# Fitting a nanobody to a DUF5655 domain

A site that mixes exposed hydrocarbon with charged side chains asks two things of a binder. It has to cover the greasy surface closely, and it has to do so without stranding polar groups away from water. The target here, a DUF5655 domain-containing protein from Alphaproteobacteria, poses that problem with aliphatic residues on strands and helices, bordered by loops rich in lysine.

Target sequence: MKFAQSLGSDVEIAPKKTSVSLRRKKQFALITPAIKTRIDLGVALKGEEPTARLETYNAMCSHRIRLEAVSDFDDDAKGWVKDAYSRSG

Starting nanobody sequence: DVQLQESGGGLVQAGGSLRLSCAASGSLKLFESKGWWRQAPGKEREFVARIDSKGTTKLADSVKGRFTISIDSAENTLALQMNRLKPEDTAVYYCFAELILEYWGQGTQVTVSS

Predicted structure:
């Protein structure tokens, strides 16, 4: 079972041209293969203070987490996605 | 988007071998799990093999001892070596890769004749 589906049965996986959007009532995450060696994980956490790992991003997803290895998708990153999911419902 | 492209399918006599390849647009090292599923006509998709980020492999009981899964890091491809093929191995074979969600290829046909 993949992480996105473990969040809830109401998660819509919406492919776009260069990315995949995760949605409930609104987009809460955006998965973008930014370059061959990096996936950018956008999360909708408007109002959250940026950190080294939780960078400011854009109006659609306020923050992003850079994934350059499997170990970068850790408990902190999973927690931020779960938080964004909770806020979008 | 991550794209996966299978190749190496075809027609082969029972007892023969084929090697399937899956090319990925992103580094396979970024994915927690990668592998192969297959679907025969009129049947549901079934698991064949996977390899995780640590290199640990798992194969379906029906292919154990005949199939081997591997990654070619230099070419960034996932491979499935299929030996001692049987007619019941006839199916469309799909490459998959997983991180956060699953990515799937379009599939490659393998046909094993008696």
């Amino acid at each position: 079972m993949k992480f996105a589906q473990s969040l809830g049965s109401d998660v819509e996986i919406a492919p776009k041209k260069t990315s995949v959007s995760l949605r409930r009532k609104k987009q809460f995450a955006l998965i973008t293969p930014a370059i061959k060696t990096r996936i950018d994980l956008g999360v909708a956490l408007k109002g959250e203070e940026p950190t080294a790992r939780l960078e400011t991003y854009n109006a659609m997803c306020s923050h992003r987490i850079r994934l350059e290895a499997v170990s970068d998708f850790d408990d902190d990153a999973k927690g931020w996605v779960k938080d964004a999911y909770s806020r979008s419902g | 988007d991550v794209q996966l492209q299978e190749s190496g399918g075809g027609l082969v006599q029972a007892g023969g071998s084929l090697r399937l390849s899956c090319a990925a647009s992103g580094s396979l090292k970024l994915f927690e799990s990668k592998g192969w599923w297959r679907q025969a006509p009129g049947k549901e998709r079934e698991f064949v093999a996977r390899i995780d980020s640590k290199g640990t492999t798992k194969l379906a009981d029906s292919v154990k001892g005949r199939f081997t899964i591997s990654i070619d890091s230099a070419e960034n491809t996932l491979a499935l070596q299929m030996n001692r093929l049987k007619p019941e191995d006839t199916a469309v074979y799909y490459c998959f890769a997983e991180l956060i969600l699953e990515y799937w290829g379009q599939g490659t046909q393998v046909t094993v004749s008696s």

All structures and binding outcomes described here come from computational prediction, not measurement. Numbering runs sequentially along each chain, without an antibody numbering scheme.

In the starting model, the binder's CDR3 lies against the target's N-terminus and a hydrophobic surface that includes V20, I31, L41 and F73. CDR1 follows the target from K36 to I39 and reaches E68 and V70, where CDR2 also arrives. Each trial makes one swap in the parent, meaning the best design so far, and is judged against it.

## Trial 1: F31M

With F31M in CDR1, the binder is predicted to underperform the parent. Its phenylalanine rests against the target's I39, whereas methionine only grazes I39 and V70. The surrounding loop adjusts too: binder S27 trades its backbone-to-backbone hydrogen bond with target K36 for other contacts with that residue, and binder L30 reaches target A69. A rigid ring probably covers I39 better than a flexible chain can. F31 stays.

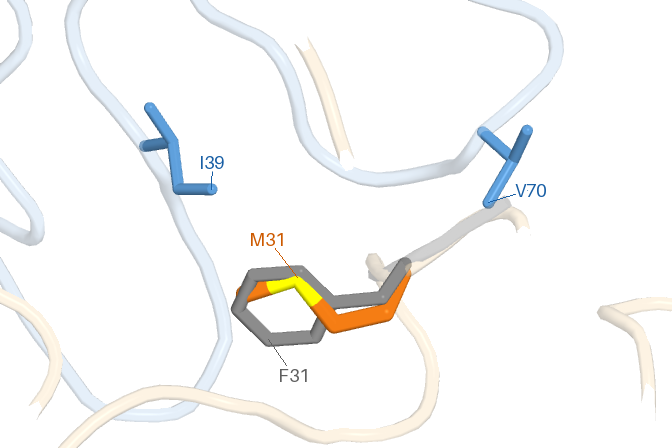
F31M beside target I39 and V70, with the old side chain in gray, the new one in orange and target residues in blue. These views use one predicted model apiece and draw its polar contacts as dashes; some don't hold up in repeat predictions, and the text doesn't count them.

## Trial 2: K29F

The K29F swap is computed to be neutral for binding. Lysine and phenylalanine alike only brush the target's V70, so this CDR1 position seems too peripheral for a ring to bury much surface. Elsewhere, the salt bridge from binder E102 to target K2 disappears without an evident net cost. The parent keeps K29.

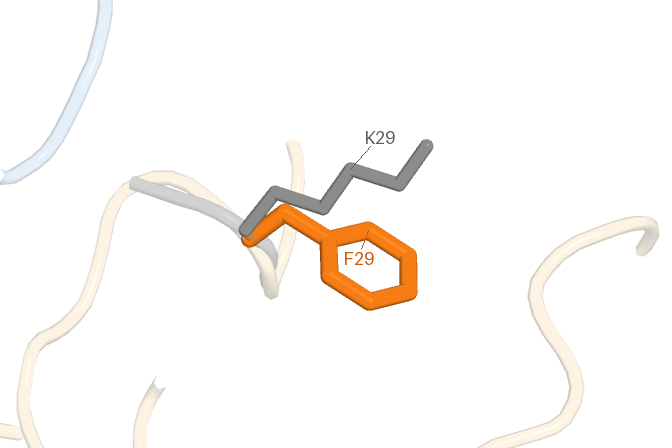
K29F, with no target residue near enough to be drawn.

## Trial 3: S27A

S27A is predicted to bind more loosely than the parent. In the parent, this CDR1 serine forms a backbone-to-backbone hydrogen bond with the target's K36. The variant cannot be placed reliably on the target, so there are no new contacts to compare. Alanine has the same backbone groups, so the old bond alone does not explain the loss; perhaps the serine hydroxyl helps hold the loop in shape. S27 stays.

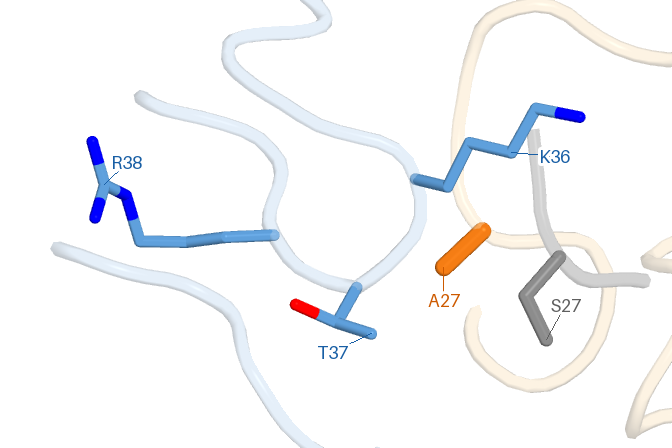
S27A alongside target K36, T37 and R38.

## Trial 4: L30K

For the L30K variant, predicted affinity declines sharply. This CDR1 leucine nestles among the target's T37, R38, I39 and E68, and with lysine the model finds no convincing binding arrangement. Although E68 might look like a partner for a positive charge, R38 is also close. The leucine probably uses the nonpolar parts of these residues, in a niche where an ammonium group would be poorly hydrated. The swap is dropped.

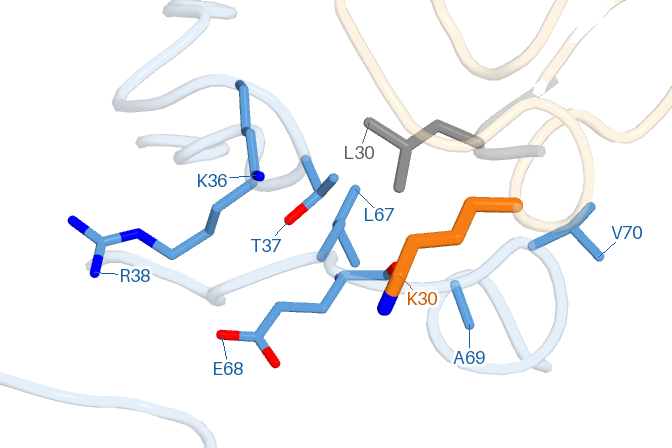
L30K among target residues K36 to R38 and L67 to V70.

## Trial 5: E102Y

Set against the parent, the computed affinity of E102Y comes out far behind. The CDR3 glutamate lies along the target's K2 and forms a salt bridge with it, while the tyrosine variant has no dependable docked structure. It is tempting to blame the missing charge, but the K29F model loses the same bridge and holds level. The bulk of the ring, or its effect on the loop, may matter more. E102 stays.

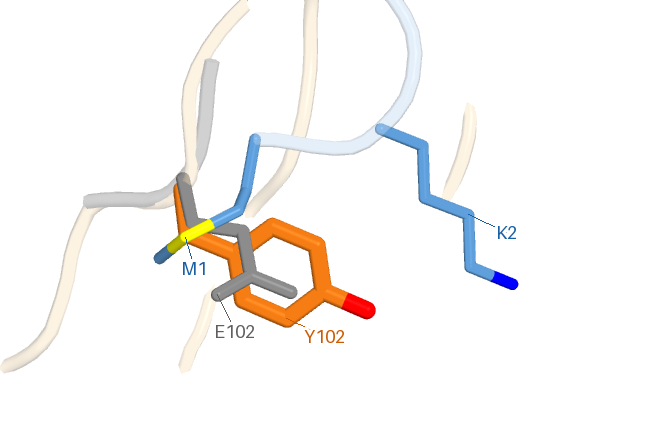
E102Y next to target M1 and K2.

## Trial 6: E32K

As long as it carries E32K, the binder is expected to fall short of the parent. Either side chain at this CDR1 position lies against the target's V70, so the local contact survives the charge reversal. The differences appear in CDR3, where binder E98 loses its hydrogen bond to the backbone of target K2 and binder L101 gains contact with target I13. The cost may come from that shift, or from bringing positive charge toward a lysine-rich site. The parent keeps E32.

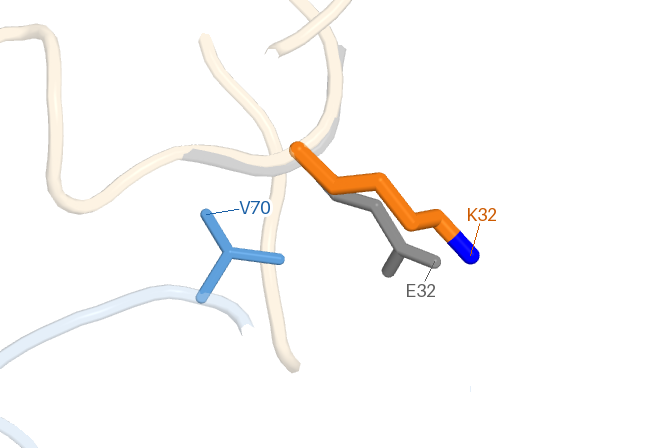
E32K beside target V70.

## Trial 7: Y103G

The Y103G swap hurts predicted binding badly. The tyrosine, at the end of CDR3, makes only glancing contact with the target's V20 and I31, yet without it the complex is no longer modelled with confidence. Such light contacts hardly account for so large an effect. Glycine both removes the side chain and frees the backbone, so a less organized CDR3 is a plausible cause. Y103 stays.

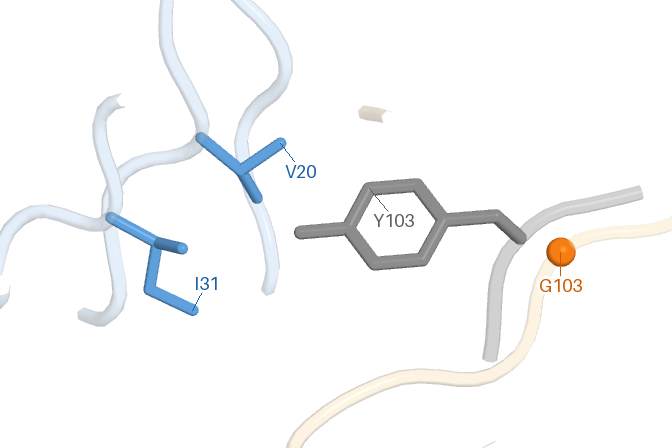
Y103G near target V20 and I31.

## Trial 8: I100M

I100M looks much looser than the parent in the prediction. This CDR3 isoleucine does two jobs: its backbone hydrogen-bonds to the backbone of target F3 and A4, and its side chain fits against target I31, L41 and F73. The methionine variant settles into no trustworthy position. Since methionine is also hydrophobic, shape is the likely issue, with a longer, unbranched chain failing to seat where the compact isoleucine does. The parent is unchanged.

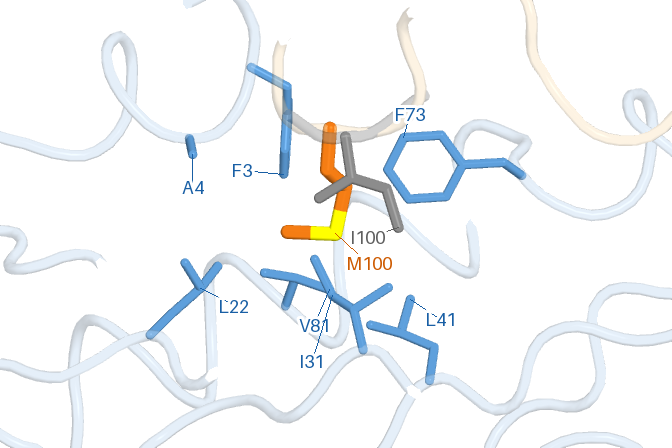
I100M surrounded by target F3, A4, L22, I31, L41, F73 and V81.

## Trial 9: I100V

With I100V, modelled affinity declines, though less steeply than with methionine. Valine keeps the beta branch and still meets the target's I31 and F73, but it loses L41 and the backbone hydrogen bonds to F3 and A4. Binder L30 also loses contact with target I39. Being one carbon short apparently underfills the pocket and lets the neighbouring backbone slip. I100 stays.

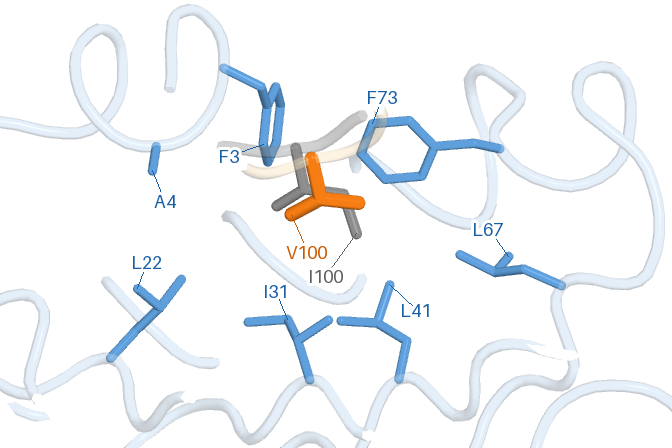
I100V with target F3, A4, L22, I31, L41, L67 and F73.

## Trial 10: L101H

The predicted affinity of L101H trails the parent's by a wide margin. This CDR3 leucine covers V20 and I31 on the target's strands, and the histidine variant yields no credible complex. An imidazole is flat and polar, and these aliphatic neighbours offer its nitrogens nothing to replace the hydrogen bonds they make in water. That mismatch probably explains the loss, and the swap is not kept.

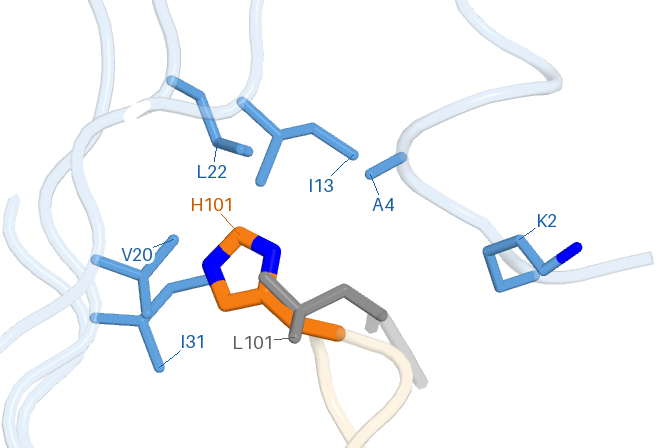
L101H, with the variant laid onto the parent's pose, among target K2, A4, I13, V20, L22 and I31.

## Trial 11: L30Y

A binder carrying L30Y is predicted to do far worse than the parent. The leucine's fit against target T37, R38, I39 and E68 again gives way to an uncertain placement of the whole binder. Tyrosine is uncharged, so charge cannot be the whole story at this position. Taken with lysine, it suggests a niche that suits a compact nonpolar side chain and resists longer ones with polar tips. L30 stays.

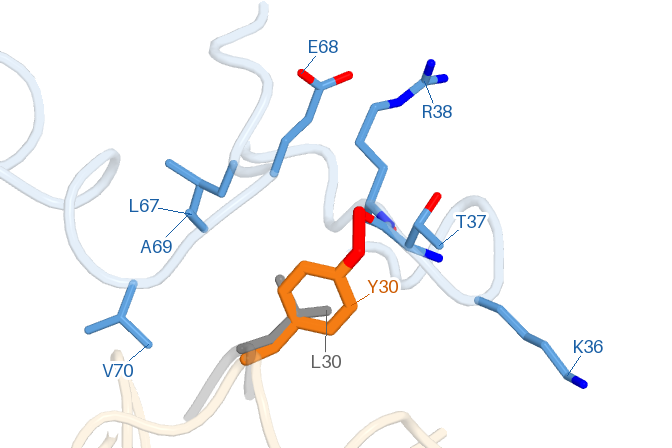
L30Y in the space bordered by target K36 to R38 and L67 to V70.

## Trial 12: S53W

The S53W swap helps predicted binding. The small CDR2 serine contacts only the target's V70, while tryptophan lies against both V70 and S71 on the same helix. There seems to be room at this edge of the site for a broad indole, which can shield more of the exposed valine without disturbing the other loops. The variant becomes the parent, and W53 is carried forward.

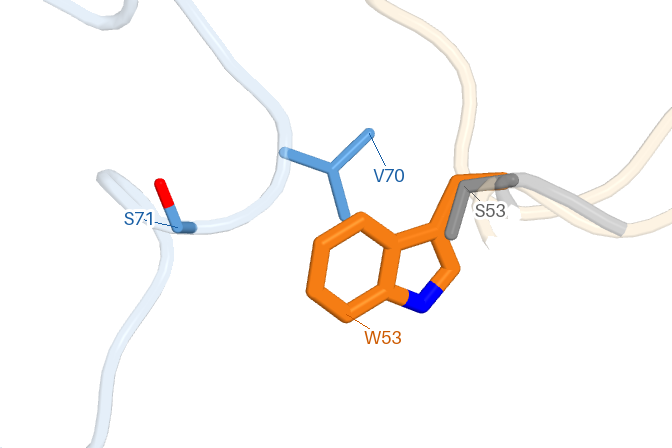
S53W beside target V70 and S71.

## Trial 13: L101I

L101I is modelled as tighter than the parent, which now contains W53. Isoleucine retains the leucine's contacts with target V20 and I31 and adds I13. The two side chains are isomers, so the gain probably comes from moving the branch point to fit these strands better; beta branching may also favor an extended backbone. Together with the histidine result, this points to a position that wants well-shaped hydrocarbon. I101 joins W53 in the parent.

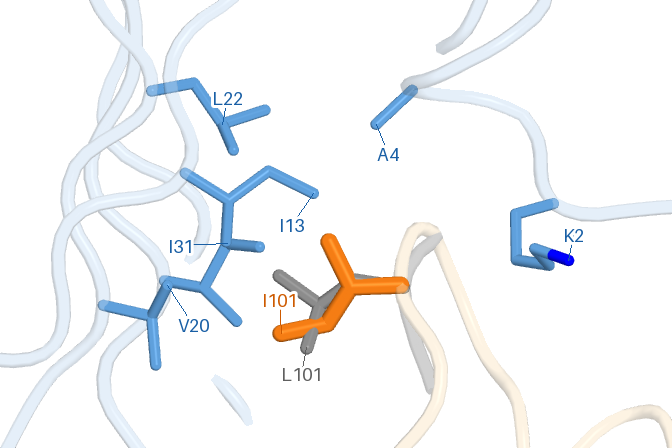
L101I among target K2, A4, I13, V20, L22 and I31.

## Trial 14: G26S

For the G26S variant, computed affinity improves. The CDR1 glycine just skims the target's K36, and serine lightly touches both P33 and K36. Meanwhile binder W53 loses its contact with target S71, which suggests that this contact is dispensable. These small differences do not readily explain the gain, although replacing glycine may restrain the start of the loop. S26 is carried forward with W53 and I101.

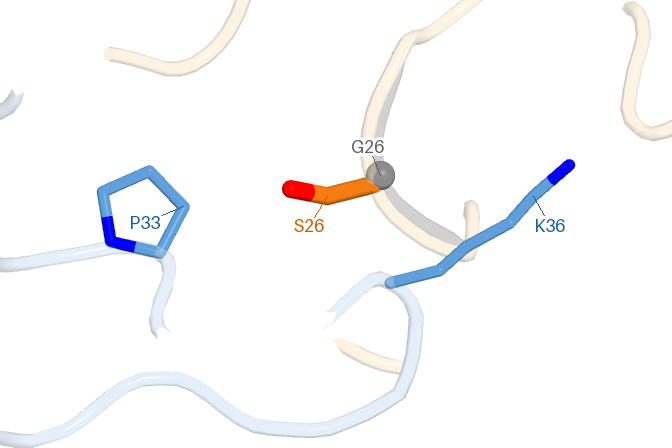
G26S near target P33 and K36.

## Trial 15: Y103E

Against this parent, the predicted affinity of Y103E comes out behind. Tyrosine brushes the target's V20 and I31, whereas glutamate keeps only a faint contact with V20, and the binder's framework residue V2 loses its contact with target P33. A carboxylate is a poor neighbour for these hydrophobic residues. Since glycine also fares poorly, the ring may be supporting the binder's own structure around CDR3 and the N-terminus. Y103 stays.

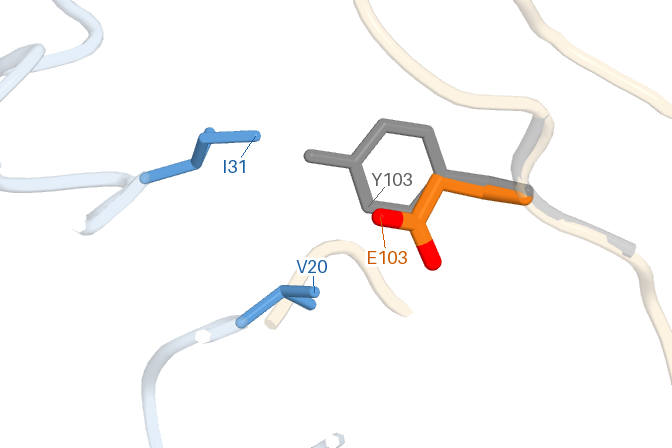
Y103E near target V20 and I31.

## Trial 16: I100Y

With I100Y included, the binder is expected to underperform the parent severely. Isoleucine sits against target I31, L41 and F73 while its backbone pairs with F3 and A4, but the tyrosine variant cannot be docked with any assurance. The ring is probably too large for the pocket, and it would bring a hydroxyl into nonpolar surroundings. Smaller, unbranched and aromatic replacements all lose ground here, so I100 stays.

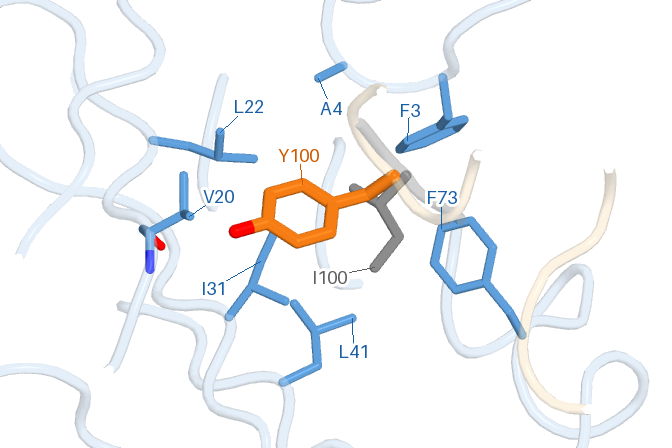
I100Y, with the variant laid onto the parent's pose, among target F3, A4, V20, L22, I31, L41 and F73.

## Trial 17: E102L

The E102L swap leaves predicted binding about where it is. The glutamate's contact and salt bridge with target K2 both go, and leucine makes no consistent contact with the target in their place. The bridge therefore seems to contribute little, as is common for ion pairs exposed to water. The large loss with tyrosine more likely reflects something about that ring, although it was tried in an earlier parent. With nothing gained, E102 stays.

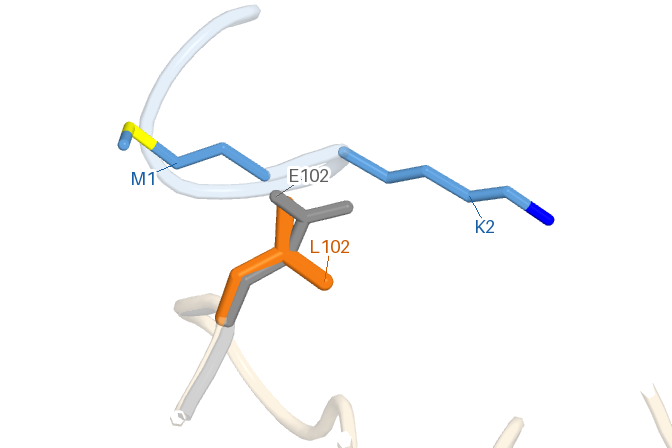
E102L next to target M1 and K2.

## The resulting design

The best design overall combines G26S, S53W and L101I. It is predicted to bind far better than the starting nanobody, and its interface is modelled with confidence.

Final sequence: DVQLQESGGGLVQAGGSLRLSCAASSSLKLFESKGWWRQAPGKEREFVARIDWKGTTKLADSVKGRFTISIDSAENTLALQMNRLKPEDTAVYYCFAELIIEYWGQGTQVTVSS

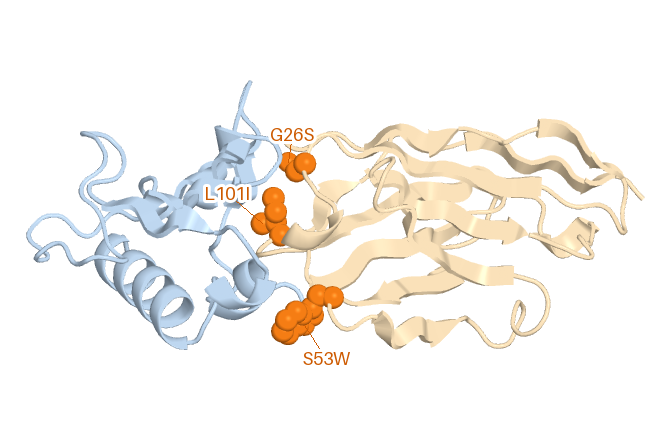
The whole final complex, with the target in pale blue, the binder in pale orange and the side chains that differ from the start as orange spheres.

## What this target wants from a binder

The predictions favor closely fitted aliphatic side chains at the heart of the interface. Binder position 100 wants isoleucine against target I31, L41 and F73, with its backbone bonded to F3 and A4. Position 101 does best with isoleucine across target I13, V20 and I31, and position 30 with leucine among target T37, R38, I39 and E68.

Around that core, the models favor aromatic rings at binder position 31, against target I39, at 53, against target V70, and at 103, where the role may be structural. They prefer serine at binder positions 26 and 27, near target K36, and glutamate over lysine at 32. Binder position 29 tolerates phenylalanine and 102 tolerates leucine, so the salt bridge to target K2 appears optional.

The swaps to avoid, by these predictions, put polar, charged or oversized side chains at binder positions 30, 100 and 101, put tyrosine at 102, or remove the rings at 31 and 103. Hydrophobicity alone is not enough: at position 100, even valine and methionine are expected to weaken binding.